# Reshaping a nanobody against a DUF3788 protein

The surface this nanobody covers is a patch of β-strands bearing aromatic and aliphatic side chains, bordered by loops that carry both acidic and basic residues. It belongs to a DUF3788 domain-containing protein from Bacteroidota.

Target sequence: MEAQMLLRDADIFPSDKILEEALGKNIHNVLLSFLEAVTNKEYGLVIEWRYYNDGKAWLGKAVYKKKTIFWLSVWEGFFKTSFFFTEKHLEAIAELDISETIKDEFAKAKTIGKLISMIFDVNKEDQLDDLLTVVRFKKSLK

Starting nanobody: EVQLVESGGGLVQAGGSLRLSCVASGIDLSFRYMAWYRQPPGNERDWVATIALAIIAYADSVKGRFTVSRDNAKNTLYLQMNSLEPEDTATYYCWDYSKDIWGQGTLVTVSS

Predicted complex (target, then binder):
């Protein structure tokens, strides 16, 4: 069943309150834990929210220095993180300490030109360890 | 029913420009992972350009000459093709990643 993308009003910035209203308390707490982890001193990411007219929704862009690490979007029932890799990263990703389900899905993913996406639909705290491992991996790439 | 329909192809002299359109029905194009491919006569389909979220990427052979864009009000994906060369002659297709749906194609012929 296809979920609905949220945060679609250009005049309403996705403040913490708006994010809680969109996701509900439980999933919003998971988002807060994730964002606190990736924006702390160790990870050093910055989240840049922007409204994109081509999709009529707010997206968060997680940036480390000048590199985009992942994209953040808000959906009914979860938040989504989207990472982009290329074929040269397949071997290294297969060796990451993350669930085999995620690795299997990535190995089977179709390319979009030269890009391969890795997507997390996140609604539970126990998904964060894998997600943070992928964040660190993406940060380490040149 | 989800459909993608390309248009805007035709005969153009080398150095010229064309804008291709891909009109979608049955889906909202917003933030969808989409791409343009082309199939030269007698050859396989080659990737041309990708738009995924806010990321845009191009094949080396078209970089700097082609621009992909999206107009959500018209539910349409565009490919602006400038400085066309005879080797750009092909049937051009738009493609939606998640539905794995192709349009029927629009022929572009570039004469010398």
């Amino acid at each position: 069943m296809e979920a609905q993308m949220l945060l679609r009003d250009a005049d309403i910035f996705p403040s913490d309150k708006i994010l809680e209203e969109a996701l509900g308390k439980n999933i919003h707490n998971v988002l807060l834990s994730f964002l606190e982890a990736v924006t702390n001193k160790e990870y050093g990411l910055v989240i840049e929210w922007r409204y994109y007219n081509d999709g009529k929704a707010w997206l968060g862009k997680a940036v480390y220095k000048k590199k985009t690490i992942f994209w953040l979007s808000v959906w009914e029932g979860f938040f989504k993180t989207s990472f982009f890799f290329t074929e040269k990263h397949l071997e290294a990703i297969a060796e990451l300490d993350i669930s085999e389900t995620i690795k299997d899905e990535f190995a089977k993913a179709k390319t979009i030109g030269k890009l391969i996406s890795m997507i997390f639909d996140v609604n539970k705290e126990d998904q964060l360890d894998d997600l943070l491992t992928v964040v660190r991996f993406k940060k380490s790439l040149k | 029913e989800v459909q993608l329909v390309e248009s805007g192809g035709g005969l153009v002299q080398a150095g010229g420009s064309l804008r291709l359109s891909c009109v979608a029905s049955g889906i909202d194009l917003s933030f969808r992972y989409m791409a343009w491919y082309r199939q030269p006569p007698g050859n396989e389909r080659d990737w041309v350009a990708t738009i995924a979220l806010a990321i845009i990427a191009y094949a080396d052979s078209v970089k700097g000459r082609f621009t992909v864009s999206r107009d959500n009000a018209k539910n349409t994906l565009y490919l602006q093709m400038n400085s066309l060369e005879p080797e750009d002659t092909a049937t051009y297709y738009c493609w939606d990643y998640s539905k794995d749906i192709w349009g029927q194609g629009t022929l572009v012929t570039v004469s010398s």

All structures and binding outcomes here come from computation, not from measurement. Residues are numbered sequentially along each chain, without an antibody numbering scheme. Each design is made from, and compared with, the best one so far, called the template.

## Tyr97 to Lys

The binder's Tyr97, in CDR3, rests against the target's Lys110 and Ile112. As a variant of the starting template, the Lys97 design is predicted to be a much weaker binder. No reliable pose emerges. Lysine probably loses the ring's broad packing surface while bringing a positive charge near the target's Lys110.

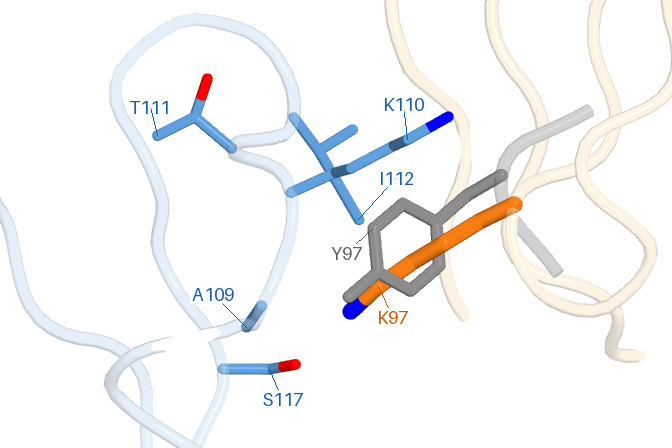
Tyr97 to Lys beside target Lys110 and Ile112, with the old side chain gray, the new one orange and target residues blue. These views use one predicted model apiece and draw its polar contacts as dashes; some don't hold up in repeat predictions, and the text doesn't count them.

## Ser30 to Gly and Tyr33 to Phe

In CDR1, Ser30 touches the target's Gly55, and Tyr33 lies against its Phe84, Ile112, Ser117 and Ile119. With both replacements, the modelled association seems to improve, and this design becomes the template. Gly30 only grazes target Asp54 and Gly55, while Phe33 keeps the tyrosine's partners. Shedding a hydroxyl may suit this largely nonpolar site, though either replacement could be responsible.

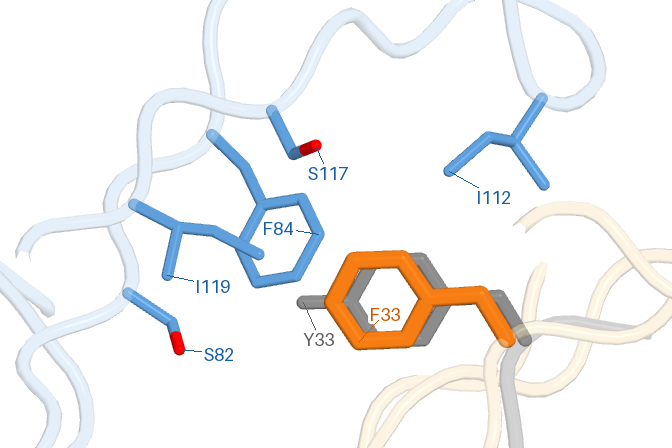
Tyr33 to Phe among target Phe84, Ile112, Ser117 and Ile119.

## Thr50 to Gln and Ile55 to Ser

In CDR2, Thr50 packs against the target's Ile112 and hydrogen-bonds to its backbone, while Ile55 meets target Trp71 and Phe84. The predicted interaction loses a great deal of strength against the template, and the binder has no clear placement. Glutamine may be too long for the backbone bond, and serine offers the aromatic rings little nonpolar surface.

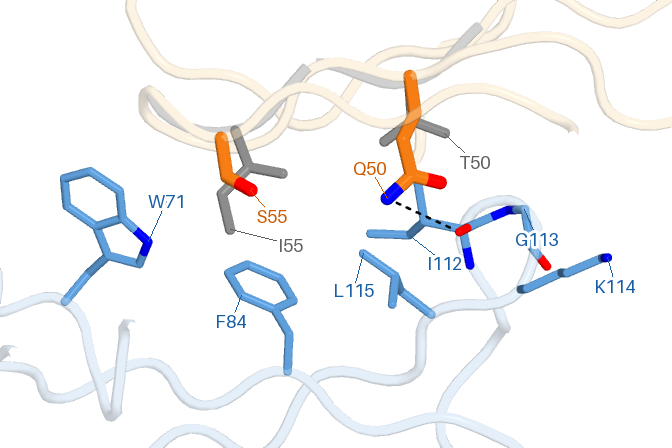
Thr50 to Gln and Ile55 to Ser near target Trp71, Phe84 and Ile112.

## Ala54 to Met and Lys99 to Tyr

The binder's Ala54 touches target Tyr52 and Trp71, and its Lys99 forms a salt bridge with target Glu2. This variant is a stronger binder in the prediction and takes over as the template.

Met54 keeps both aromatic neighbours and also reaches the target's Asp54, while Tyr99 hydrogen-bonds to Glu2. The binder's Phe31 now touches Asp54 too, and its Lys63 comes close to the like-charged target Lys114. Methionine plausibly fills space that alanine leaves empty, but its effect cannot be separated from that of Tyr99.

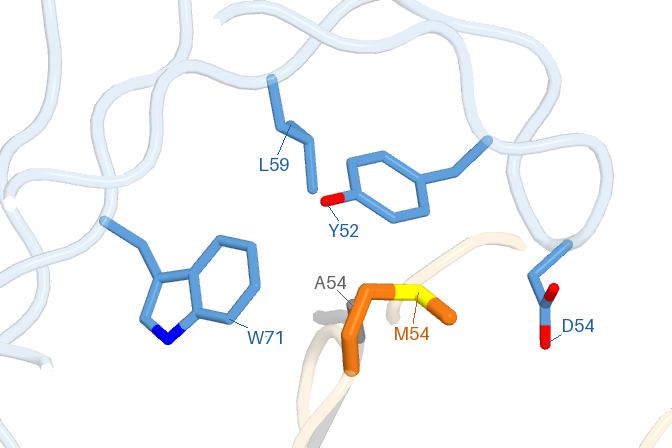
Ala54 to Met with target Tyr52, Asp54, Leu59 and Trp71.

## Phe31 to Leu and Phe33 to Tyr

Phe31 of CDR1 spreads across the target's Met5, Tyr52, Asp54, Gly55, Ala57 and Leu59, and Phe33 covers its Phe84, Ile112, Ser117 and Ile119. With these replacements, the computed association seems to deteriorate sharply.

Leu31 retains only Gly55 and Leu59, and Tyr33 only Phe84 and Ile112. The binder's Arg70 also loses a salt bridge to target Asp54, although Ile55 picks up target Leu115. The shrunken footprint at position 31 is the likelier cause, since the starting design accommodates Tyr33.

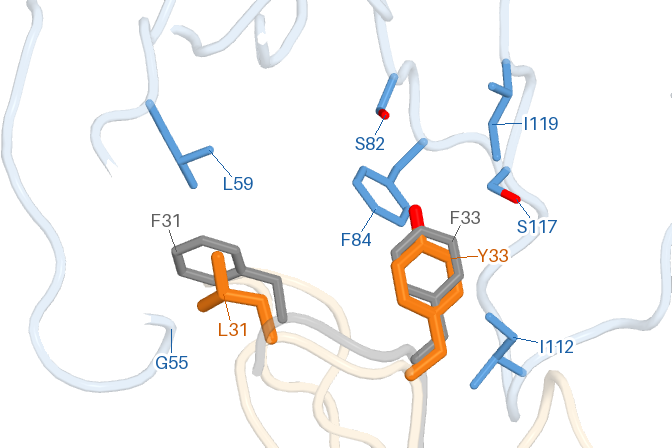
Phe31 to Leu and Phe33 to Tyr near target Gly55, Leu59, Phe84 and Ile112.

## Asp100 to Ile

Asp100 in CDR3 makes a salt bridge with the target's Lys110. The interaction made by the Ile100 variant is expected to fall far short of the template's.

Isoleucine finds no lasting partner. Despite some new packing elsewhere, the binder's Thr50 loses its bond to the target's Ile112 backbone, and Trp47 lets go of target Lys114. The charge pair may help hold this whole target loop against the binder.

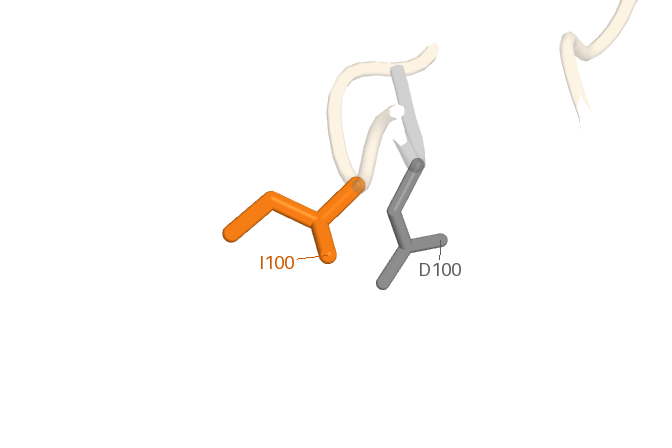
Asp100 to Ile, with the old binder laid onto the new pose and no target residue close enough to draw.

## Phe31 to Leu and Met54 to Leu

The binder's Phe31 and Met54 both touch target Tyr52 and Asp54, with Met54 also reaching Trp71. The double leucine variant is predicted to be a far weaker binder than the template. Its pose is uncertain. Leucine presumably cannot match the ring's coverage at position 31, and its branching may fit position 54 less well than flexible methionine.

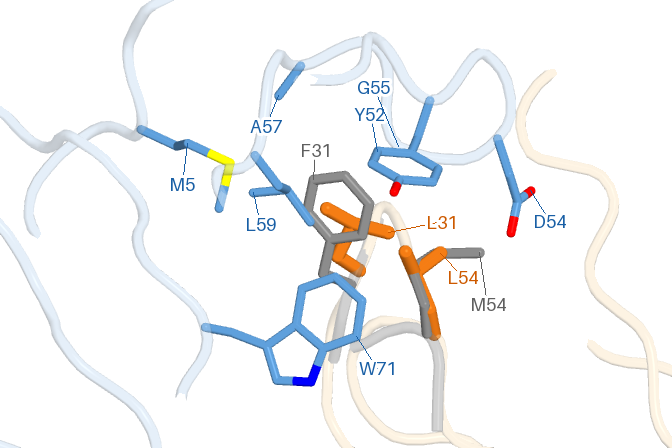
Phe31 to Leu and Met54 to Leu around target Tyr52, Asp54, Leu59 and Trp71.

## Gly30 to Arg and Leu53 to Phe

The binder's Gly30 just brushes target Asp54 and Gly55, and its Leu53 sits against target Trp71 and Phe84. With arginine and phenylalanine here, the association seems to deteriorate badly in the model. No convincing complex forms. Both replacements add bulk, so crowding at either site is a possible explanation.

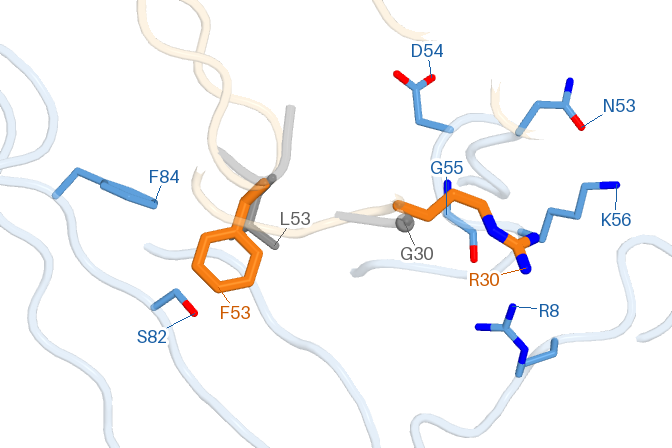
Gly30 to Arg and Leu53 to Phe, laid onto the template's pose near target Asp54, Gly55, Ser82 and Phe84.

## Ile55 to Val

Ile55 in CDR2 leans on the target's Trp71 and Phe84. The predicted interaction of the Val55 variant gains strength over the template, and valine is carried forward. It touches the same rings, so the contacts alone do not explain the gain. Being one carbon smaller, yet still branched and nonpolar, it may settle against them more easily.

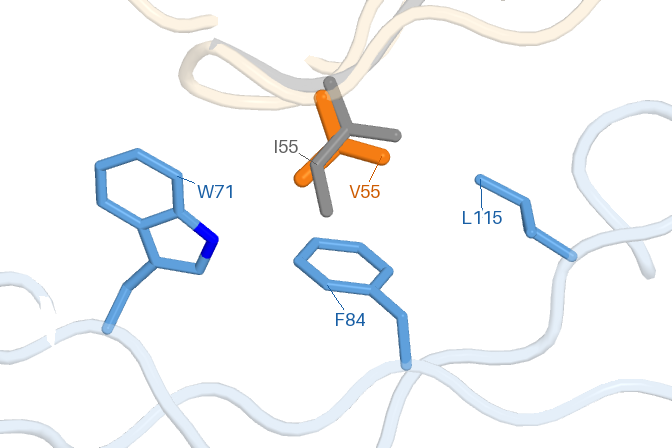
Ile55 to Val beside target Trp71, Phe84 and Leu115.

## Phe31 to His and Thr50 to Ile

The binder's Phe31 covers the patch around target Ala57 and Leu59, while Thr50 bonds to the target's Ile112 backbone. This variant is computed to be a much weaker binder than the template, with no well-defined pose. Histidine brings a smaller, polar ring to a mostly nonpolar patch, and isoleucine lacks threonine's hydroxyl. Either could account for the loss.

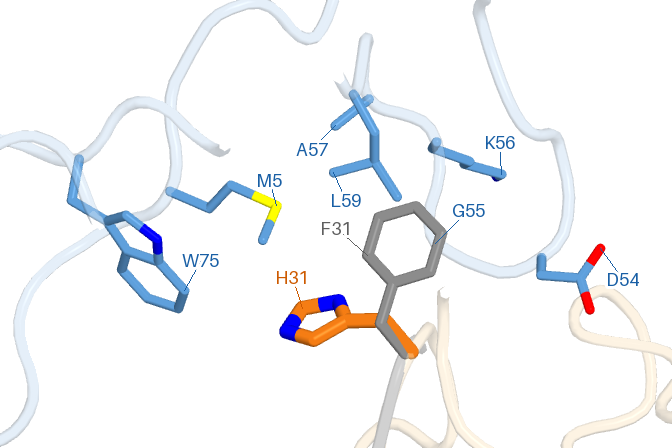
Phe31 to His, laid onto the template's pose near target Met5, Gly55, Ala57 and Leu59.

## Leu53 to Gln and Tyr97 to Phe

Leu53 lies against the target's Trp71 and Phe84. Tyr97 packs with target Lys110 and Ile112 and makes a backbone hydrogen bond with Lys110. With both replaced, the predicted association seems to weaken greatly, and the binder's position is unresolved. A polar amide among aromatic rings is the more obvious suspect, but a role for the tyrosine hydroxyl cannot be excluded.

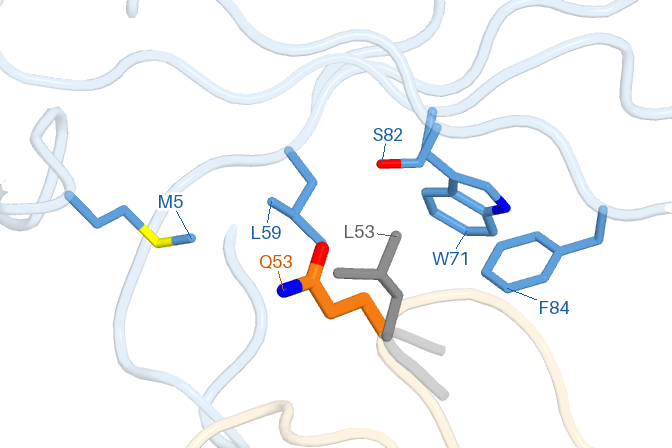
Leu53 to Gln, laid onto the template's pose near target Leu59, Trp71 and Phe84.

## Met54 to Ile and Trp95 to Thr

The binder's Met54 contacts target Tyr52, Asp54 and Trp71, and Trp95 in CDR3 rests on target Ile112. The modelled interaction loses much of the template's strength.

Ile54 no longer reaches Asp54, Thr95 has no steady partner, and the binder shifts. Its Asp28 and Arg32 form new hydrogen bonds near the target's N-terminus, while Trp47 and Thr50 lose their packing and backbone bond, respectively, on the Ile112 loop. Removing the large tryptophan may leave that loop unsupported, though Ile54 could contribute.

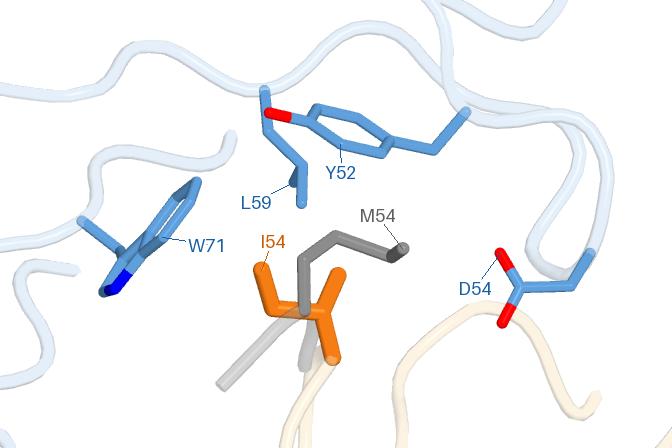
Met54 to Ile with target Tyr52, Asp54, Leu59 and Trp71.

## Leu29 to Val

Leu29 in CDR1 makes no persistent contact with the target. The Val29 variant is predicted to bind about as well as the template, which stays unchanged. Valine also stays clear of the target. The binder's Phe31 gains a backbone hydrogen bond with target Asp54, and Leu53 trades target Phe84 for Leu59, apparently with little net effect.

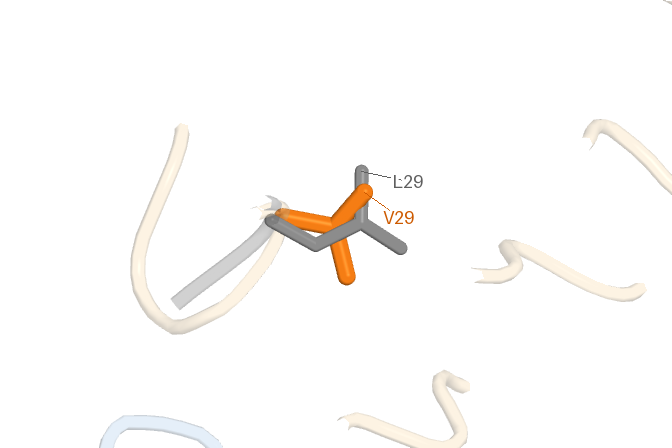
Leu29 to Val, with no target residue close enough to draw.

## Gly30 to Ala and Leu53 to Ile

Gly30 skims the target's Asp54 and Gly55, and Leu53 meets its Trp71 and Phe84. With alanine and isoleucine, the computed association seems to deteriorate severely. No pose can be trusted. Both changes are modest, which suggests that leucine's exact shape, glycine's backbone freedom or both are important.

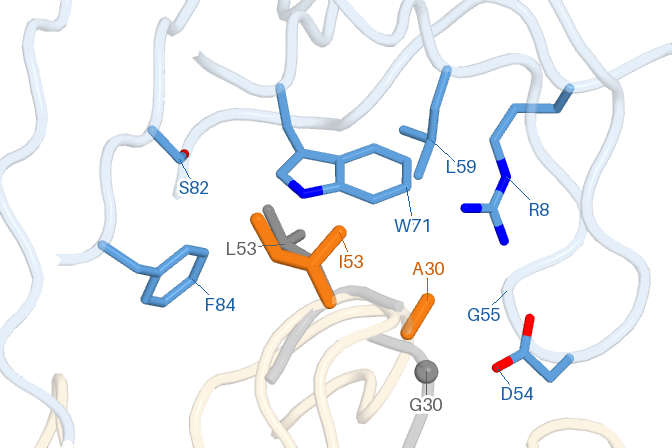
Gly30 to Ala and Leu53 to Ile near target Asp54, Gly55, Trp71 and Phe84.

## Thr50 to Lys

The binder's Thr50 both touches target Ile112 and hydrogen-bonds to its backbone. The Lys50 variant's interaction is predicted to lose considerable strength against the template, and no dependable pose is found. This single replacement shows that the position is sensitive. Like glutamine and isoleucine, lysine is larger than threonine and lacks the hydroxyl that probably secures the target loop.

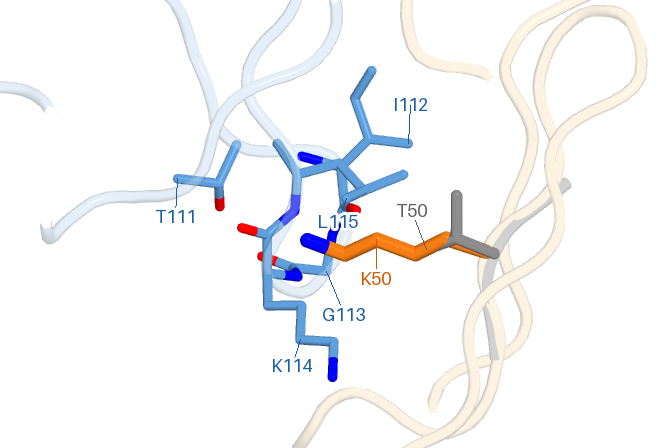
Thr50 to Lys, laid onto the template's pose beside target Ile112, Gly113 and Lys114.

## Leu29 to Val and Ile56 to Leu

Neither Leu29 in CDR1 nor Ile56 in CDR2 touches the target consistently. This variant is expected to be a stronger binder, and it becomes the template.

The new side chains make no steady contacts either. The binder's Phe31 again gains the backbone bond with target Asp54 and Leu53 reaches target Leu59, while Phe33 loses target Ile119. Since Val29 alone is about neutral, the gain probably comes from Leu56 or the combination, perhaps through loop shape. The contacts leave the cause unclear.

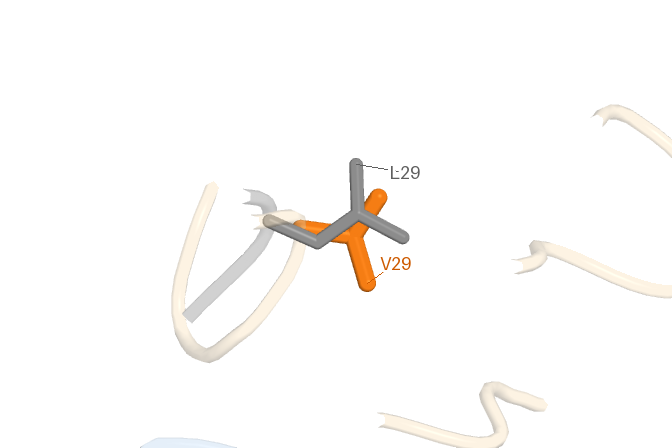
Leu29 to Val, with no target residue near enough to be shown.

## Ala52 to Trp and Met54 to Phe

In CDR2, Ala52 touches the target's Phe84, and Met54 its Tyr52, Asp54 and Trp71. With both turned aromatic, the predicted association seems to deteriorate greatly. The model cannot place the binder with confidence. Tryptophan likely overfills a space where a methyl group already reaches the target, and phenylalanine may be too rigid for position 54.

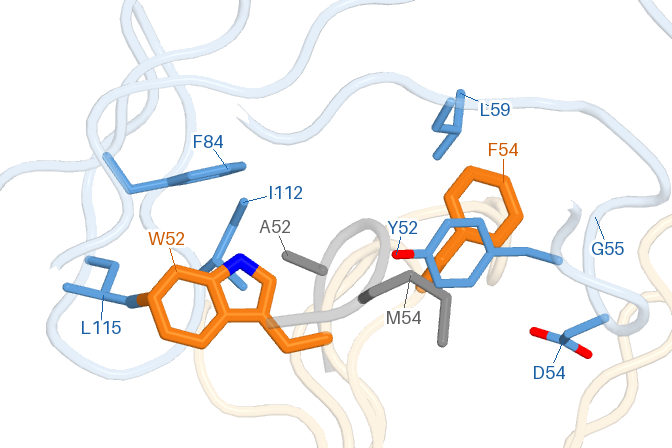
Ala52 to Trp and Met54 to Phe near target Tyr52, Asp54, Phe84 and Ile112.

## Phe33 to Gln and Leu53 to Tyr

Phe33 packs against the target's Phe84, Ile112 and Ser117, and Leu53 against its Leu59 and Trp71. The computed interaction of this variant is far weaker than the template's.

Gln33 keeps Ile112 and hydrogen-bonds to Ser117, while Tyr53 touches and bonds to target Ser82. The binder's Tyr97 also gains a bond to the target's Lys110 backbone. These bonds apparently do not repay the packing lost on Phe84, Leu59 and Trp71, perhaps because polar groups must shed water to form them.

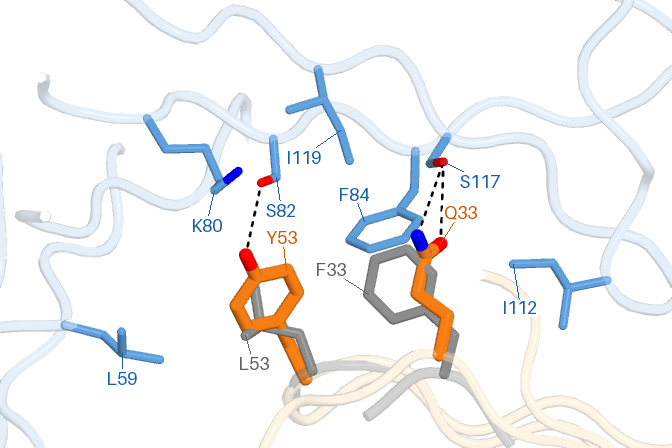
Phe33 to Gln and Leu53 to Tyr among target Leu59, Ser82, Phe84 and Ser117.

## What this target wants from a binder

The best design is the template made by Leu29 to Val and Ile56 to Leu, which also carries Gly30, Phe33, Met54, Val55 and Tyr99. It has a confidently modelled interface and is predicted to bind far better than the starting nanobody.

Final nanobody: EVQLVESGGGLVQAGGSLRLSCVASGIDVGFRFMAWYRQPPGNERDWVATIALMVLAYADSVKGRFTVSRDNAKNTLYLQMNSLEPEDTATYYCWDYSYDIWGQGTLVTVSS

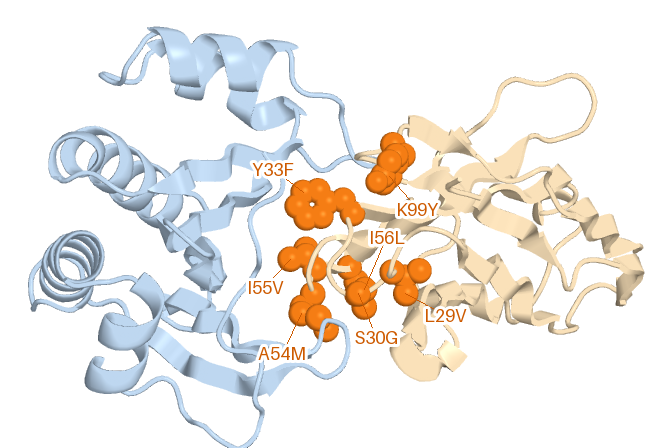
The final complex, with the target pale blue, the binder pale orange and side chains that differ from the start as orange spheres.

The predictions favor closely fitted nonpolar side chains over the target's strands. On the binder, that means phenylalanine at 31 and 33, alanine at 52, leucine at 53, flexible methionine at 54 and compact valine at 55. Together they cover the target's Tyr52, Leu59, Trp71 and Phe84. Of these preferences, only valine's is isolated by a single replacement.

At the target's Ile112 loop, the predictions favor threonine at 50 for its backbone bond, with Trp47, Trp95 and Tyr97 packing alongside. Aspartate at 100 is preferred over isoleucine, although its salt bridge is not among the final modelled contacts. At the other edge, framework Arg70 and Asn72 give the target's Asp54 polar partners.

The predictions argue against lysine at 50 or 97 and, less directly, against shrinking the rings at 31 and 95, adding bulk at 52 or 53, or trading nonpolar packing for hydrogen bonds. The gains they show come mostly with modest nonpolar adjustments that leave these contacts in place.